# Reading a nanobody interface on a GIY-YIG nuclease family protein, one mutation at a time

The target is a GIY-YIG nuclease family protein from Alkalimarinus, and the sequence shown may be one domain of it. The GIY-YIG family is best known for enzymes that cut DNA. The binder is a nanobody. Its structures and every outcome below were computed by models, and nothing here was measured in a laboratory.

Target sequence: MSESSSSSWWVYLILTESELIYTGIAKDTERRFQEHLATYEGRGTKGAKFFRGHKPLNIIYQEAAQNRSEATRRELMIKKLPRDKKWALANMAEPDSTDVITKAQ
Starting nanobody: QVQLQESGGGLVQAGGSLKLSCTASGLDPSIVRLGWFRQIARKKREFVASILLDYDLTNYLDSVKGRFIISRDDAKNTLYLQMNSLKPEDTAVYYCAAVRQRRVGGELVFYNYWGQGTQVTVSS

This is the structural model for those sequences.
């Protein structure tokens, strides 16, 4: 018996080993990530065709949407961003403390 | 040099509205995002809303979606947060934020700039 799924839809970004960023939607982003990974590894066909040639590493961003229609609209907007701007989206301003300039290296 | 100053906070009854403003100086094309965060006493700042500049792409914390509206006025270098249907749990210090993106040595580096904050108190 499956556990109840979330009613929320999510838009997510996945970083690949080839340094590409994949944009998708799902109700359960961790399950969807595993489907993509399985597709890359040749263990299933449920993941996106893109992952047949690109190894997914991790989800770098996700945002909730109220329903599938909103998630699809958001997905299309985000997918069109240049790679650097997808990184800008993924880098929410999350300080370790107040008033700290965050620098990734 | 980026400088941010918030205003418009105050005391409001539950169900009421406030509009926060943030005046900005020192913005240049390397600033990629403007946004709002809030902090309940002694807790981590939490994301509230942002705009990805040049694309006008907005994002919201789930609990404020539909109640808060982020906007900007480029002529005044001012960022706004319209807060409607306010709840006691929205009580916090609200901070304006700007995010700079640069490429250093082949890697993207992000710098965060913060205002001083403005108190919003929602009474039941």
């Amino acid at each position: 018996m499956s556990e109840s799924s979330s009613s929320s839809w999510w838009v997510y970004l996945i970083l690949t080993e080839s340094e590409l960023i994949y944009t998708g939607i799902a109700k359960d982003t961790e399950r969807r990530f595993q489907e993509h990974l399985a597709t890359y590894e040749g263990r299933g066909t449920k993941g996106a065709k893109f992952f047949r040639g690109h190894k997914p590493l991790n989800i770098i961003y996700q945002e909730a949407a109220q329903n599938r229609s909103e998630a699809t609209r958001r997905e299309l907007m985000i997918k069109k961003l240049p790679r650097d701007k997808k990184w800008a989206l993924a880098n929410m301003a999350e300080p370790d403390s107040t008033d700290v300039i965050t620098k990734a290296q | 040099q980026v400088q941010l100053q918030e205003s418009g906070g105050g005391l409001v009854q539950a169900g009421g509205s406030l509009k926060l403003s943030c005046t900005a100086s020192g913005l240049d094309p390397s600033i990629v995002r403007l946004g709002w965060f809030r902090q309940i006493a002694r807790k981590k700042r939490e994301f509230v809303a942002s705009i990805l500049l040049d694309y006008d792409l907005t994002n919201y914390l789930d609990s404020v979606k539909g109640r808060f509206i982020i906007s900007r006025d480029d002529a005044k270098n001012t960022l706004y947060l319209q807060m409607n249907s306010l709840k006691p749990e929205d009580t916090a210090v609200y901070y304006c934020a700007a995010v700079r993106q640069r490429r250093v040595g082949g890697e993207l580096v992000f710098y965060n700039y913060w205002g001083q904050g403005t108190q919003v108190t929602v009474s039941s």

The site was mostly helical. The starting nanobody lay against target residues Arg74, Met77, Asp84, Lys85, Trp87, Ala88, Leu89, Asn91 and Met92, with Leu81, Pro82 and Pro95 in nearby loops and Tyr61 and Glu63 on a strand. It was a greasy surface dotted with charges. Each design below changed the working design, which was replaced only when a new one was predicted to bind more tightly.

## CDR3 over Asp84 and Trp87

The first design carried p.Leu108His/Tyr113Trp. Its predicted affinity was far lower, so the working design stayed as it was. Binder Leu108 had lain against target Asp84 and Trp87, while Tyr113 had no steady contact. The model gave no reliable placement for the mutant, so its new contacts cannot be read. One likely factor is that histidine is more polar than leucine and suits the greasy face of Trp87 less well.

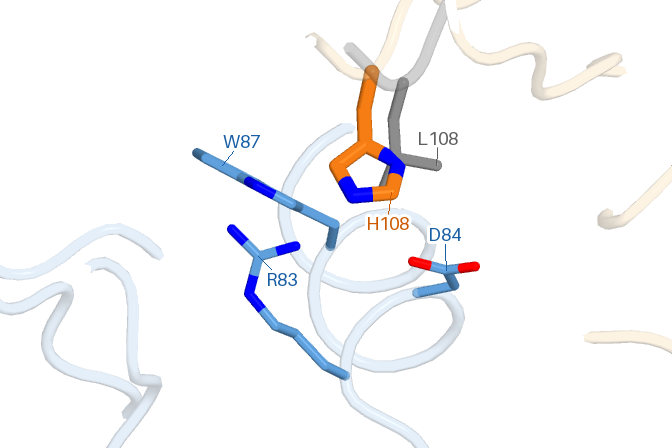
Close-up of p.Leu108His near target Arg83, Asp84 and Trp87, with the old side chain gray, the new one orange and the target blue. Dashes in these pictures mark polar contacts in a single prediction; the text goes by what most predictions agree on, which may be fewer bonds.

Next came p.Thr58Val/Val99Leu/Arg103Tyr. This design was predicted to bind more tightly, and all three mutations were carried forward. Position 58 kept its hydrogen bond to target Arg74, which comes from the binder's backbone. Val99 had only grazed target Asn91, whereas Leu99 rested on Ala88 and Asn91. Arg103 had paired with target Asp84 but sat close to the like charge of Arg83; Tyr103 made only slight contact with Asp84. The longer leucine probably helped by covering more greasy surface, though the three changes were not separated.

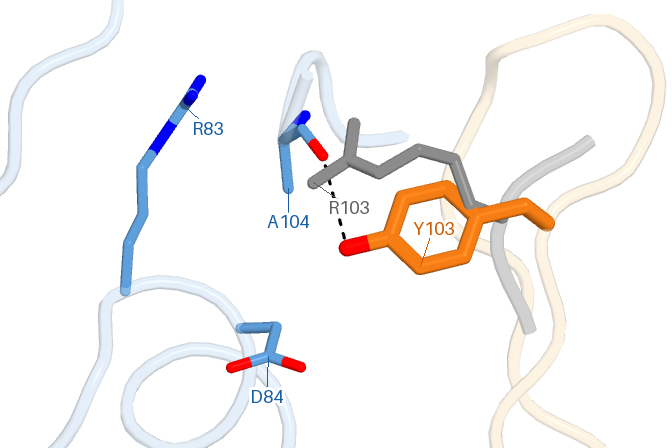
Close-up of p.Arg103Tyr near target Arg83, Asp84 and Ala104.

The following design was p.Leu57Arg/Leu108Arg/Tyr111Ile. Predicted affinity was far lower, and none of it was kept. Leu57 had rested on target Met77 and Leu89, Leu108 on Asp84, Trp87 and Ala104, and Tyr111 had only brushed Thr98 and Asp99. No trustworthy pose came back. The probable trouble was charge: two arginines replaced leucines that had been touching largely greasy side chains.

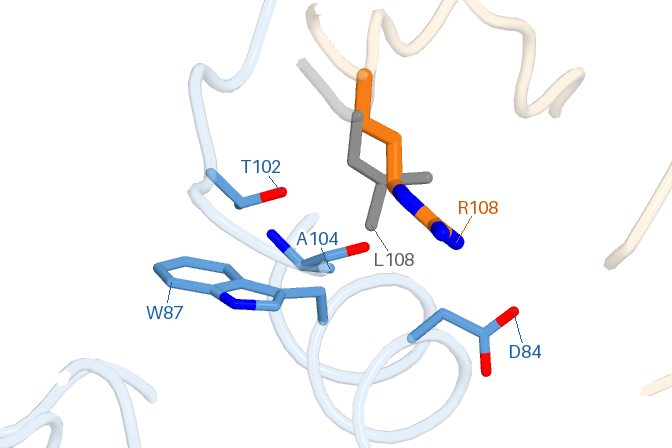
Close-up of p.Leu108Arg, laid onto the earlier design's pose, near target Asp84, Trp87, Thr102 and Ala104.

## CDR1 and CDR2 along the helices

In p.Leu52Val/Gly106Glu/Glu107Arg, one CDR2 mutation joined two in CDR3. The design was predicted to bind much more weakly and was dropped. Leu52 had packed against target Leu81, Gly106 had no steady partner, and Glu107 had formed a salt bridge with target Lys103. The mutant's placement was too uncertain to interpret. Arg107 would have swapped an attractive charge for a repulsive one near Lys103, which may have contributed.

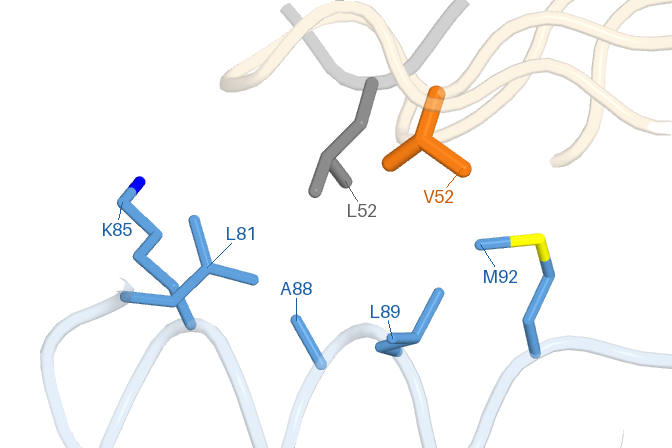
Close-up of p.Leu52Val near target Leu81, Lys85, Ala88, Leu89 and Met92.

Then p.Arg33Met/Tyr111Thr was tried. Predicted affinity was higher, and both mutations joined the working design. The side chain of Arg33 had hydrogen-bonded to the backbone of target Ala88 and Leu89; Met33 gave that up and packed against Ala88, Leu89 and Met92. Tyr111 had made only slight contact, and Thr111 made none that lasted. Elsewhere, the salt bridge from binder Glu107 to target Lys103 disappeared. A plausible reason for the gain is that uncharged, greasy methionine matches this patch better than arginine.

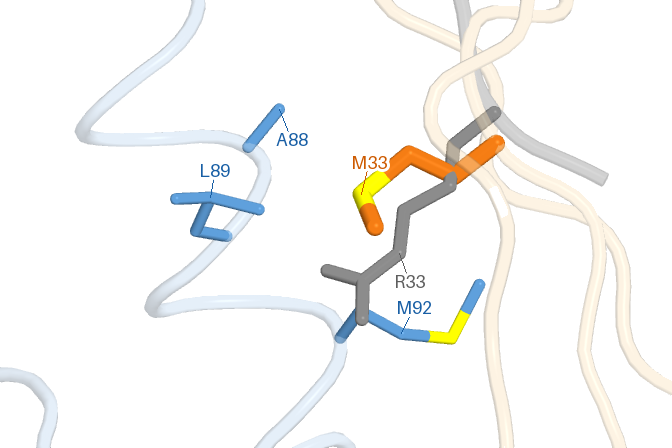
Close-up of p.Arg33Met near target Ala88, Leu89 and Met92.

The next design combined p.Gly35Asp/Leu99Ile/Tyr103Phe. It was predicted to bind far more weakly, leaving the working design in place. Gly35 had lightly touched target Met92, Leu99 had covered Ala88, Asn91 and Met92, and Tyr103 had hydrogen-bonded to Asp84 while resting on Ala104. The model could not place the mutant with confidence. Asp35 would have brought a charge close to greasy Met92, a possible cause, but the other two mutations cannot be cleared.

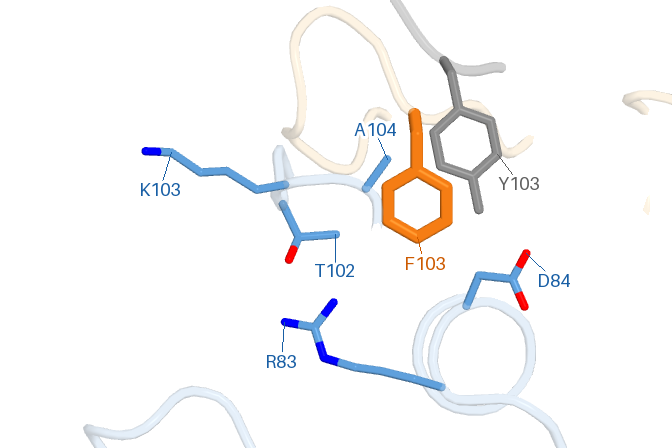
Close-up of p.Tyr103Phe, laid onto the earlier design's pose, near target Arg83, Asp84, Thr102, Lys103 and Ala104.

With p.Asn59Leu/Gly106Thr, predicted affinity was essentially unchanged, and the working design was retained. Asn59 had hydrogen-bonded to target Tyr61 and lain against Glu63; Leu59 instead packed on Tyr61 and Leu89. Thr106 lost the backbone-to-backbone hydrogen bond that Gly106 had made with target Ala104. Added greasy contact may have offset the lost polar contacts.

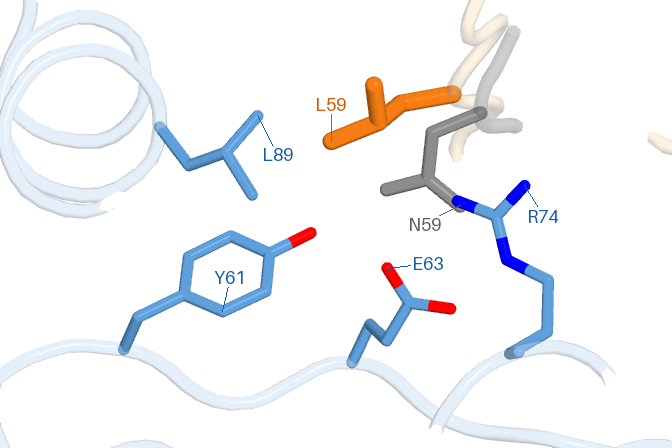
Close-up of p.Asn59Leu near target Tyr61, Glu63, Arg74 and Leu89.

The design p.Ser50Gly/Tyr55Asp followed. Its predicted affinity was far lower, and it was set aside. Tyr55 had spread over target Leu81, Pro82 and Lys85. Asp55 kept contact with Leu81 and gained a salt bridge with Lys85, but lost Pro82. Ser50 had offered only a light touch on Met92, and Gly50 offered nothing steady. The whole pose also shifted, costing several CDR3 contacts. The new salt bridge apparently did not repay the loss of a large aromatic side chain.

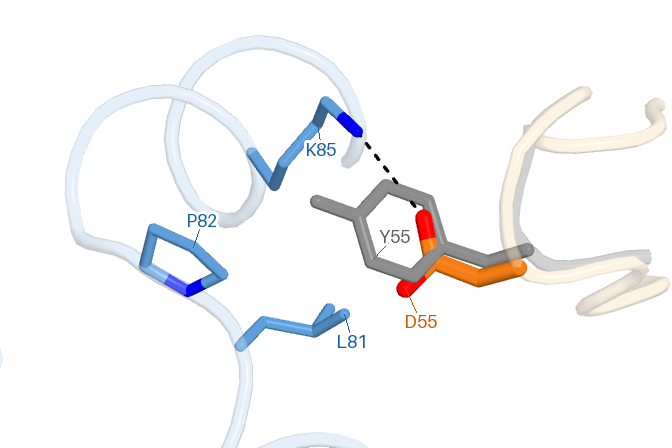
Close-up of p.Tyr55Asp near target Leu81, Pro82 and Lys85.

## CDR3 along the target's edge strand

Three CDR3 positions changed in p.Tyr103Phe/Glu107Asn/Phe110Met. The design was predicted to bind more tightly, and all three mutations were carried forward. Phe103 lost the hydrogen bond to target Asp84 but packed on Asp84 and Lys103. Position 107 moved from target Ile101 to Val100. Phe110 had covered Trp87, Ala88 and Asn91; Met110 touched Trp87, Asn91 and Ile101 and added a backbone-to-backbone hydrogen bond with Asp99. Removing the negative charge of Glu107 did no evident harm, but the contacts do not show which mutation brought the gain. Phe103 had also been part of a much weaker design, so that earlier result cannot be blamed on it alone.

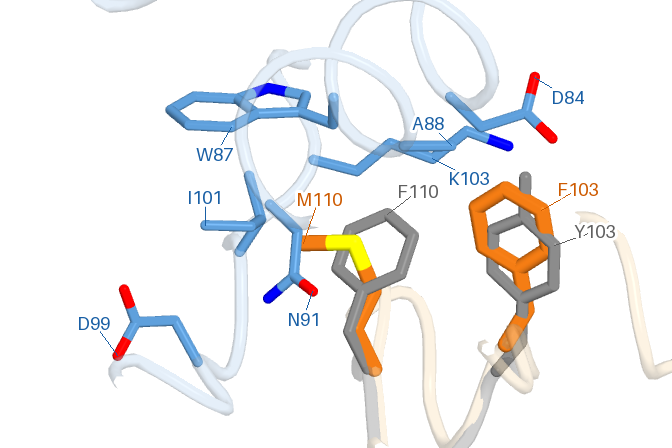
Close-up of p.Tyr103Phe/Phe110Met near target Asp84, Trp87, Ala88, Asn91, Asp99, Ile101 and Lys103.

Next was p.Leu99Phe/Gly106Asp. It was predicted to bind much more weakly, so neither mutation stayed. Leu99 had rested on target Ala88 and Asn91, while Phe99 touched Met92 instead. The backbone hydrogen bond of residue 106 moved from target Lys103 to Ala104, and that of binder Leu108 moved from Ile101 to Thr102. The bulkier phenylalanine may simply have been too large for the place leucine occupied, though Asp106 changed at the same time.

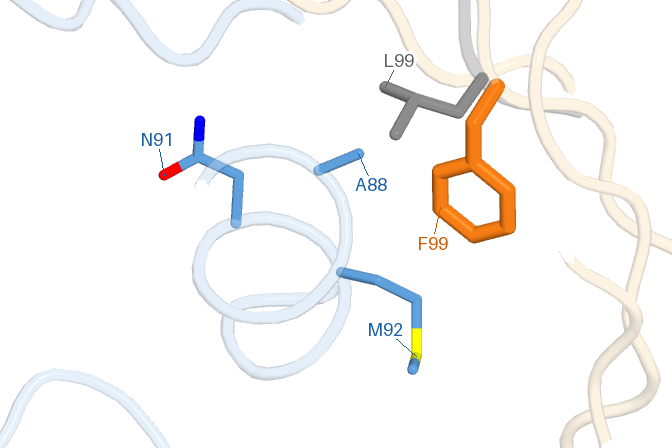
Close-up of p.Leu99Phe near target Ala88, Asn91 and Met92.

## CDR2 and its neighbor in CDR1

Two CDR2 mutations made up p.Tyr55Val/Asn59Tyr. Predicted affinity was far lower, and the working design did not change. Val55 had no lasting contact where Tyr55 had covered target Leu81, Pro82 and Lys85. Tyr59 gave up the hydrogen bond to target Tyr61 but packed on Glu63, Arg74 and Leu89. Valine is probably too small to replace the tyrosine, and the new contacts at position 59 did not make up the difference.

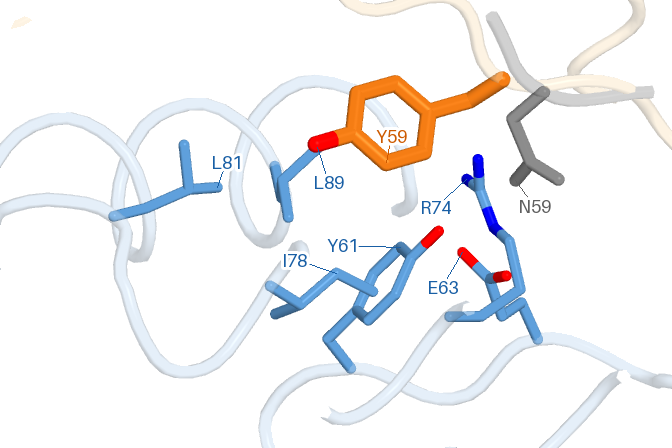
Close-up of p.Asn59Tyr near target Tyr61, Glu63, Arg74, Ile78, Leu81 and Leu89.

The design p.Met33Ala/Tyr55His came next. Its predicted affinity was about the same, so the working design was kept. Ala33 still touched target Met92 but lost Ala88 and Leu89. His55 held all three of tyrosine's partners: Leu81, Pro82 and Lys85. Histidine also has an aromatic ring, which may explain why those contacts survived.

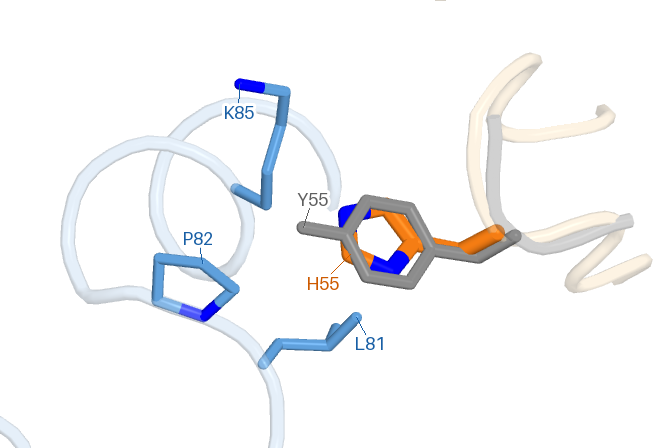
Close-up of p.Tyr55His near target Leu81, Pro82 and Lys85.

## Around Asp84, Lys85 and Trp87

In p.Gln101Arg/Phe103His, both mutations lay in CDR3. The design was predicted to bind far more weakly and was not adopted. The side chain of Gln101 had hydrogen-bonded to the backbone of target Asp84. Arg101 formed a salt bridge with Asp84 but came close to the like charge of Lys85. His103 left Asp84 and Lys103 for Ala104. Repulsion from Lys85 may have undercut the new salt bridge.

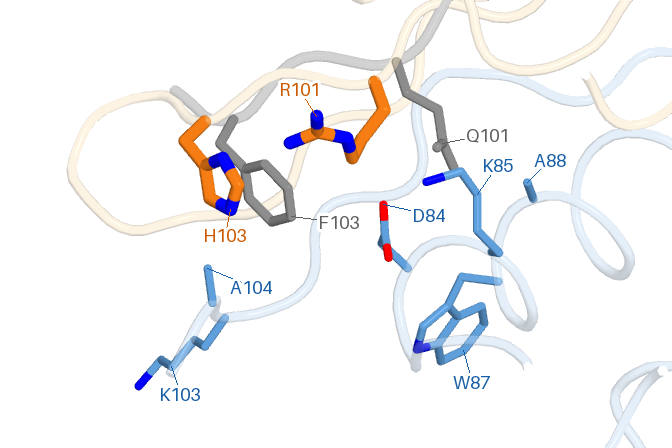
Close-up of p.Gln101Arg/Phe103His near target Asp84, Lys85, Trp87, Ala88, Lys103 and Ala104.

CDR2 alone was altered in p.Leu52Arg/Tyr55Leu/Asn59Lys. Predicted affinity was far lower, and the mutations were discarded. Leu52 had packed on target Leu81 and Lys85, Tyr55 on those two and Pro82, and Asn59 had met Tyr61 and Glu63. No dependable pose emerged. Placing Arg52 near positively charged Lys85 was a likely handicap.

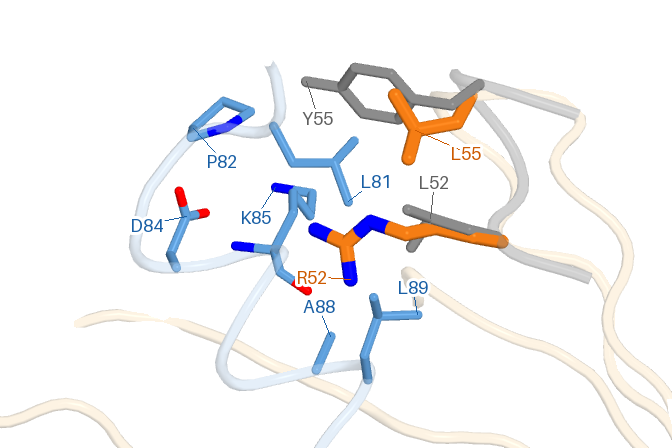
Close-up of p.Leu52Arg/Tyr55Leu, laid onto the earlier design's pose, near target Leu81, Pro82, Asp84, Lys85, Ala88 and Leu89.

The pair p.Gln101Asn/Leu108Glu was then tested. It was predicted to bind much more weakly, and the working design stood. Asn101 only grazed target Asp84. Leu108 had packed on Asp84, Trp87 and Ile101, but Glu108 touched Thr102 and sat near Asp84. Two negative charges close together probably repelled each other.

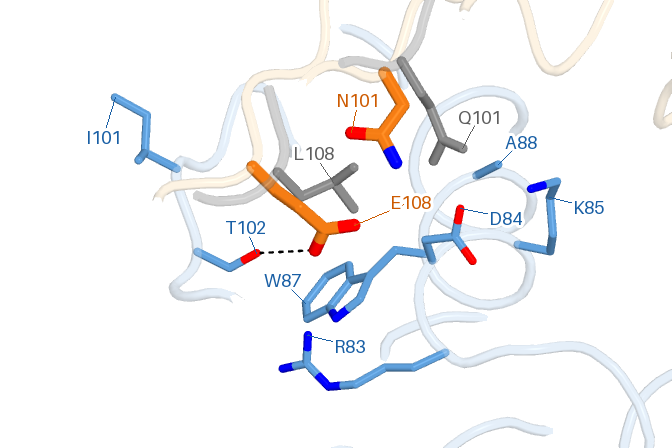
Close-up of p.Gln101Asn/Leu108Glu near target Arg83, Asp84, Lys85, Trp87, Ala88, Ile101 and Thr102.

Another design joined p.Leu52Met/Leu57Arg/Leu108Val. Its predicted affinity was far lower, and nothing was carried forward. Leu52 had packed on target Leu81 and Lys85, Leu57 on Met77, and Leu108 on Asp84, Trp87 and Ile101. Again the mutant had no pose worth reading. Arg57 would have set a charge against greasy Met77, a possible cause, while the milder changes at 52 and 108 remain untested alone.

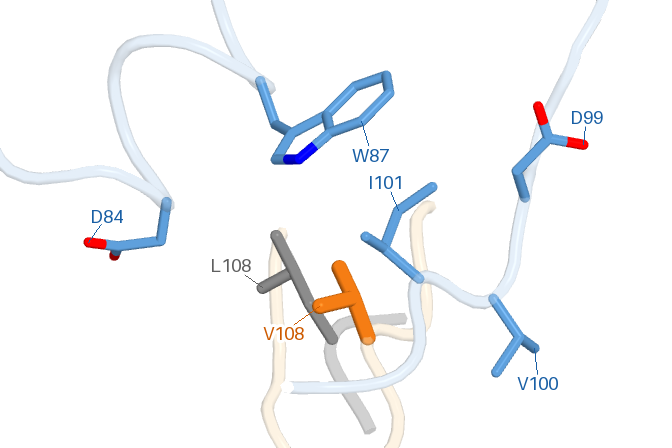
Close-up of p.Leu108Val, laid onto the earlier design's pose, near target Asp84, Trp87, Asp99, Val100 and Ile101.

## The final design

The best design overall was the one that introduced p.Tyr103Phe/Glu107Asn/Phe110Met. Relative to the start, it carried p.Arg33Met/Thr58Val/Val99Leu/Arg103Phe/Glu107Asn/Phe110Met/Tyr111Thr, and its predicted affinity was far higher.

Final nanobody: QVQLQESGGGLVQAGGSLKLSCTASGLDPSIVMLGWFRQIARKKREFVASILLDYDLVNYLDSVKGRFIISRDDAKNTLYLQMNSLKPEDTAVYYCAALRQRFVGGNLVMTNYWGQGTQVTVSS

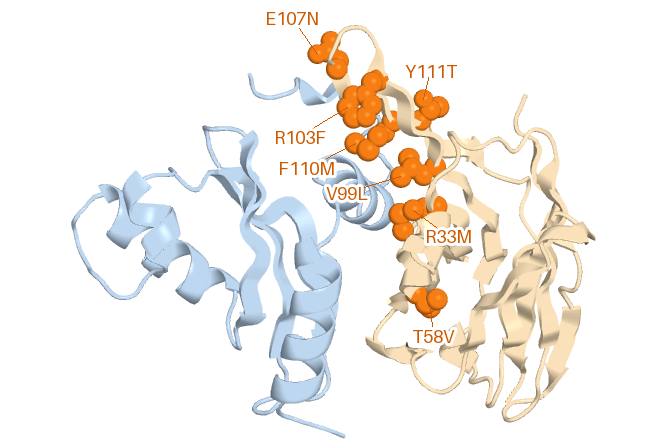
The whole final complex, with the target pale blue, the binder pale orange and the side chains that differ from the start shown as orange spheres.

## What this target wants from a binder

The predictions favor greasy side chains over the helical face. Binder Leu108, against target Asp84, Trp87 and Ile101, is the clearest case: histidine, arginine, glutamate and valine there all appeared in much weaker predicted designs, though always with other mutations. Leu52 and Leu57 are also best left alone, with the same caveat. At position 99, leucine came with a gain, while isoleucine and phenylalanine came with large losses. Position 33 needs no charge: methionine arrived with an improvement, and alanine was tolerated.

Position 55 favors an aromatic ring over target Leu81, Pro82 and Lys85. Tyrosine served well and histidine held level, whereas aspartate, valine and leucine featured in far weaker designs. Position 103 accepted phenylalanine in the final design. Polar contacts still have a place: Gln101 reaches the backbone of target Asp84, and neither arginine nor asparagine proved a good substitute in the combinations tried. Asn59 was matched only by leucine.

What to avoid is new charge set against greasy surface or near a like charge, especially close to target Asp84, Lys85 and Lys103. A new salt bridge was no guarantee of tighter predicted binding, since two designs that gained one at the mutated position still fell far behind. Because every design here changed more than one residue, these are leanings to test with single mutations, not settled rules.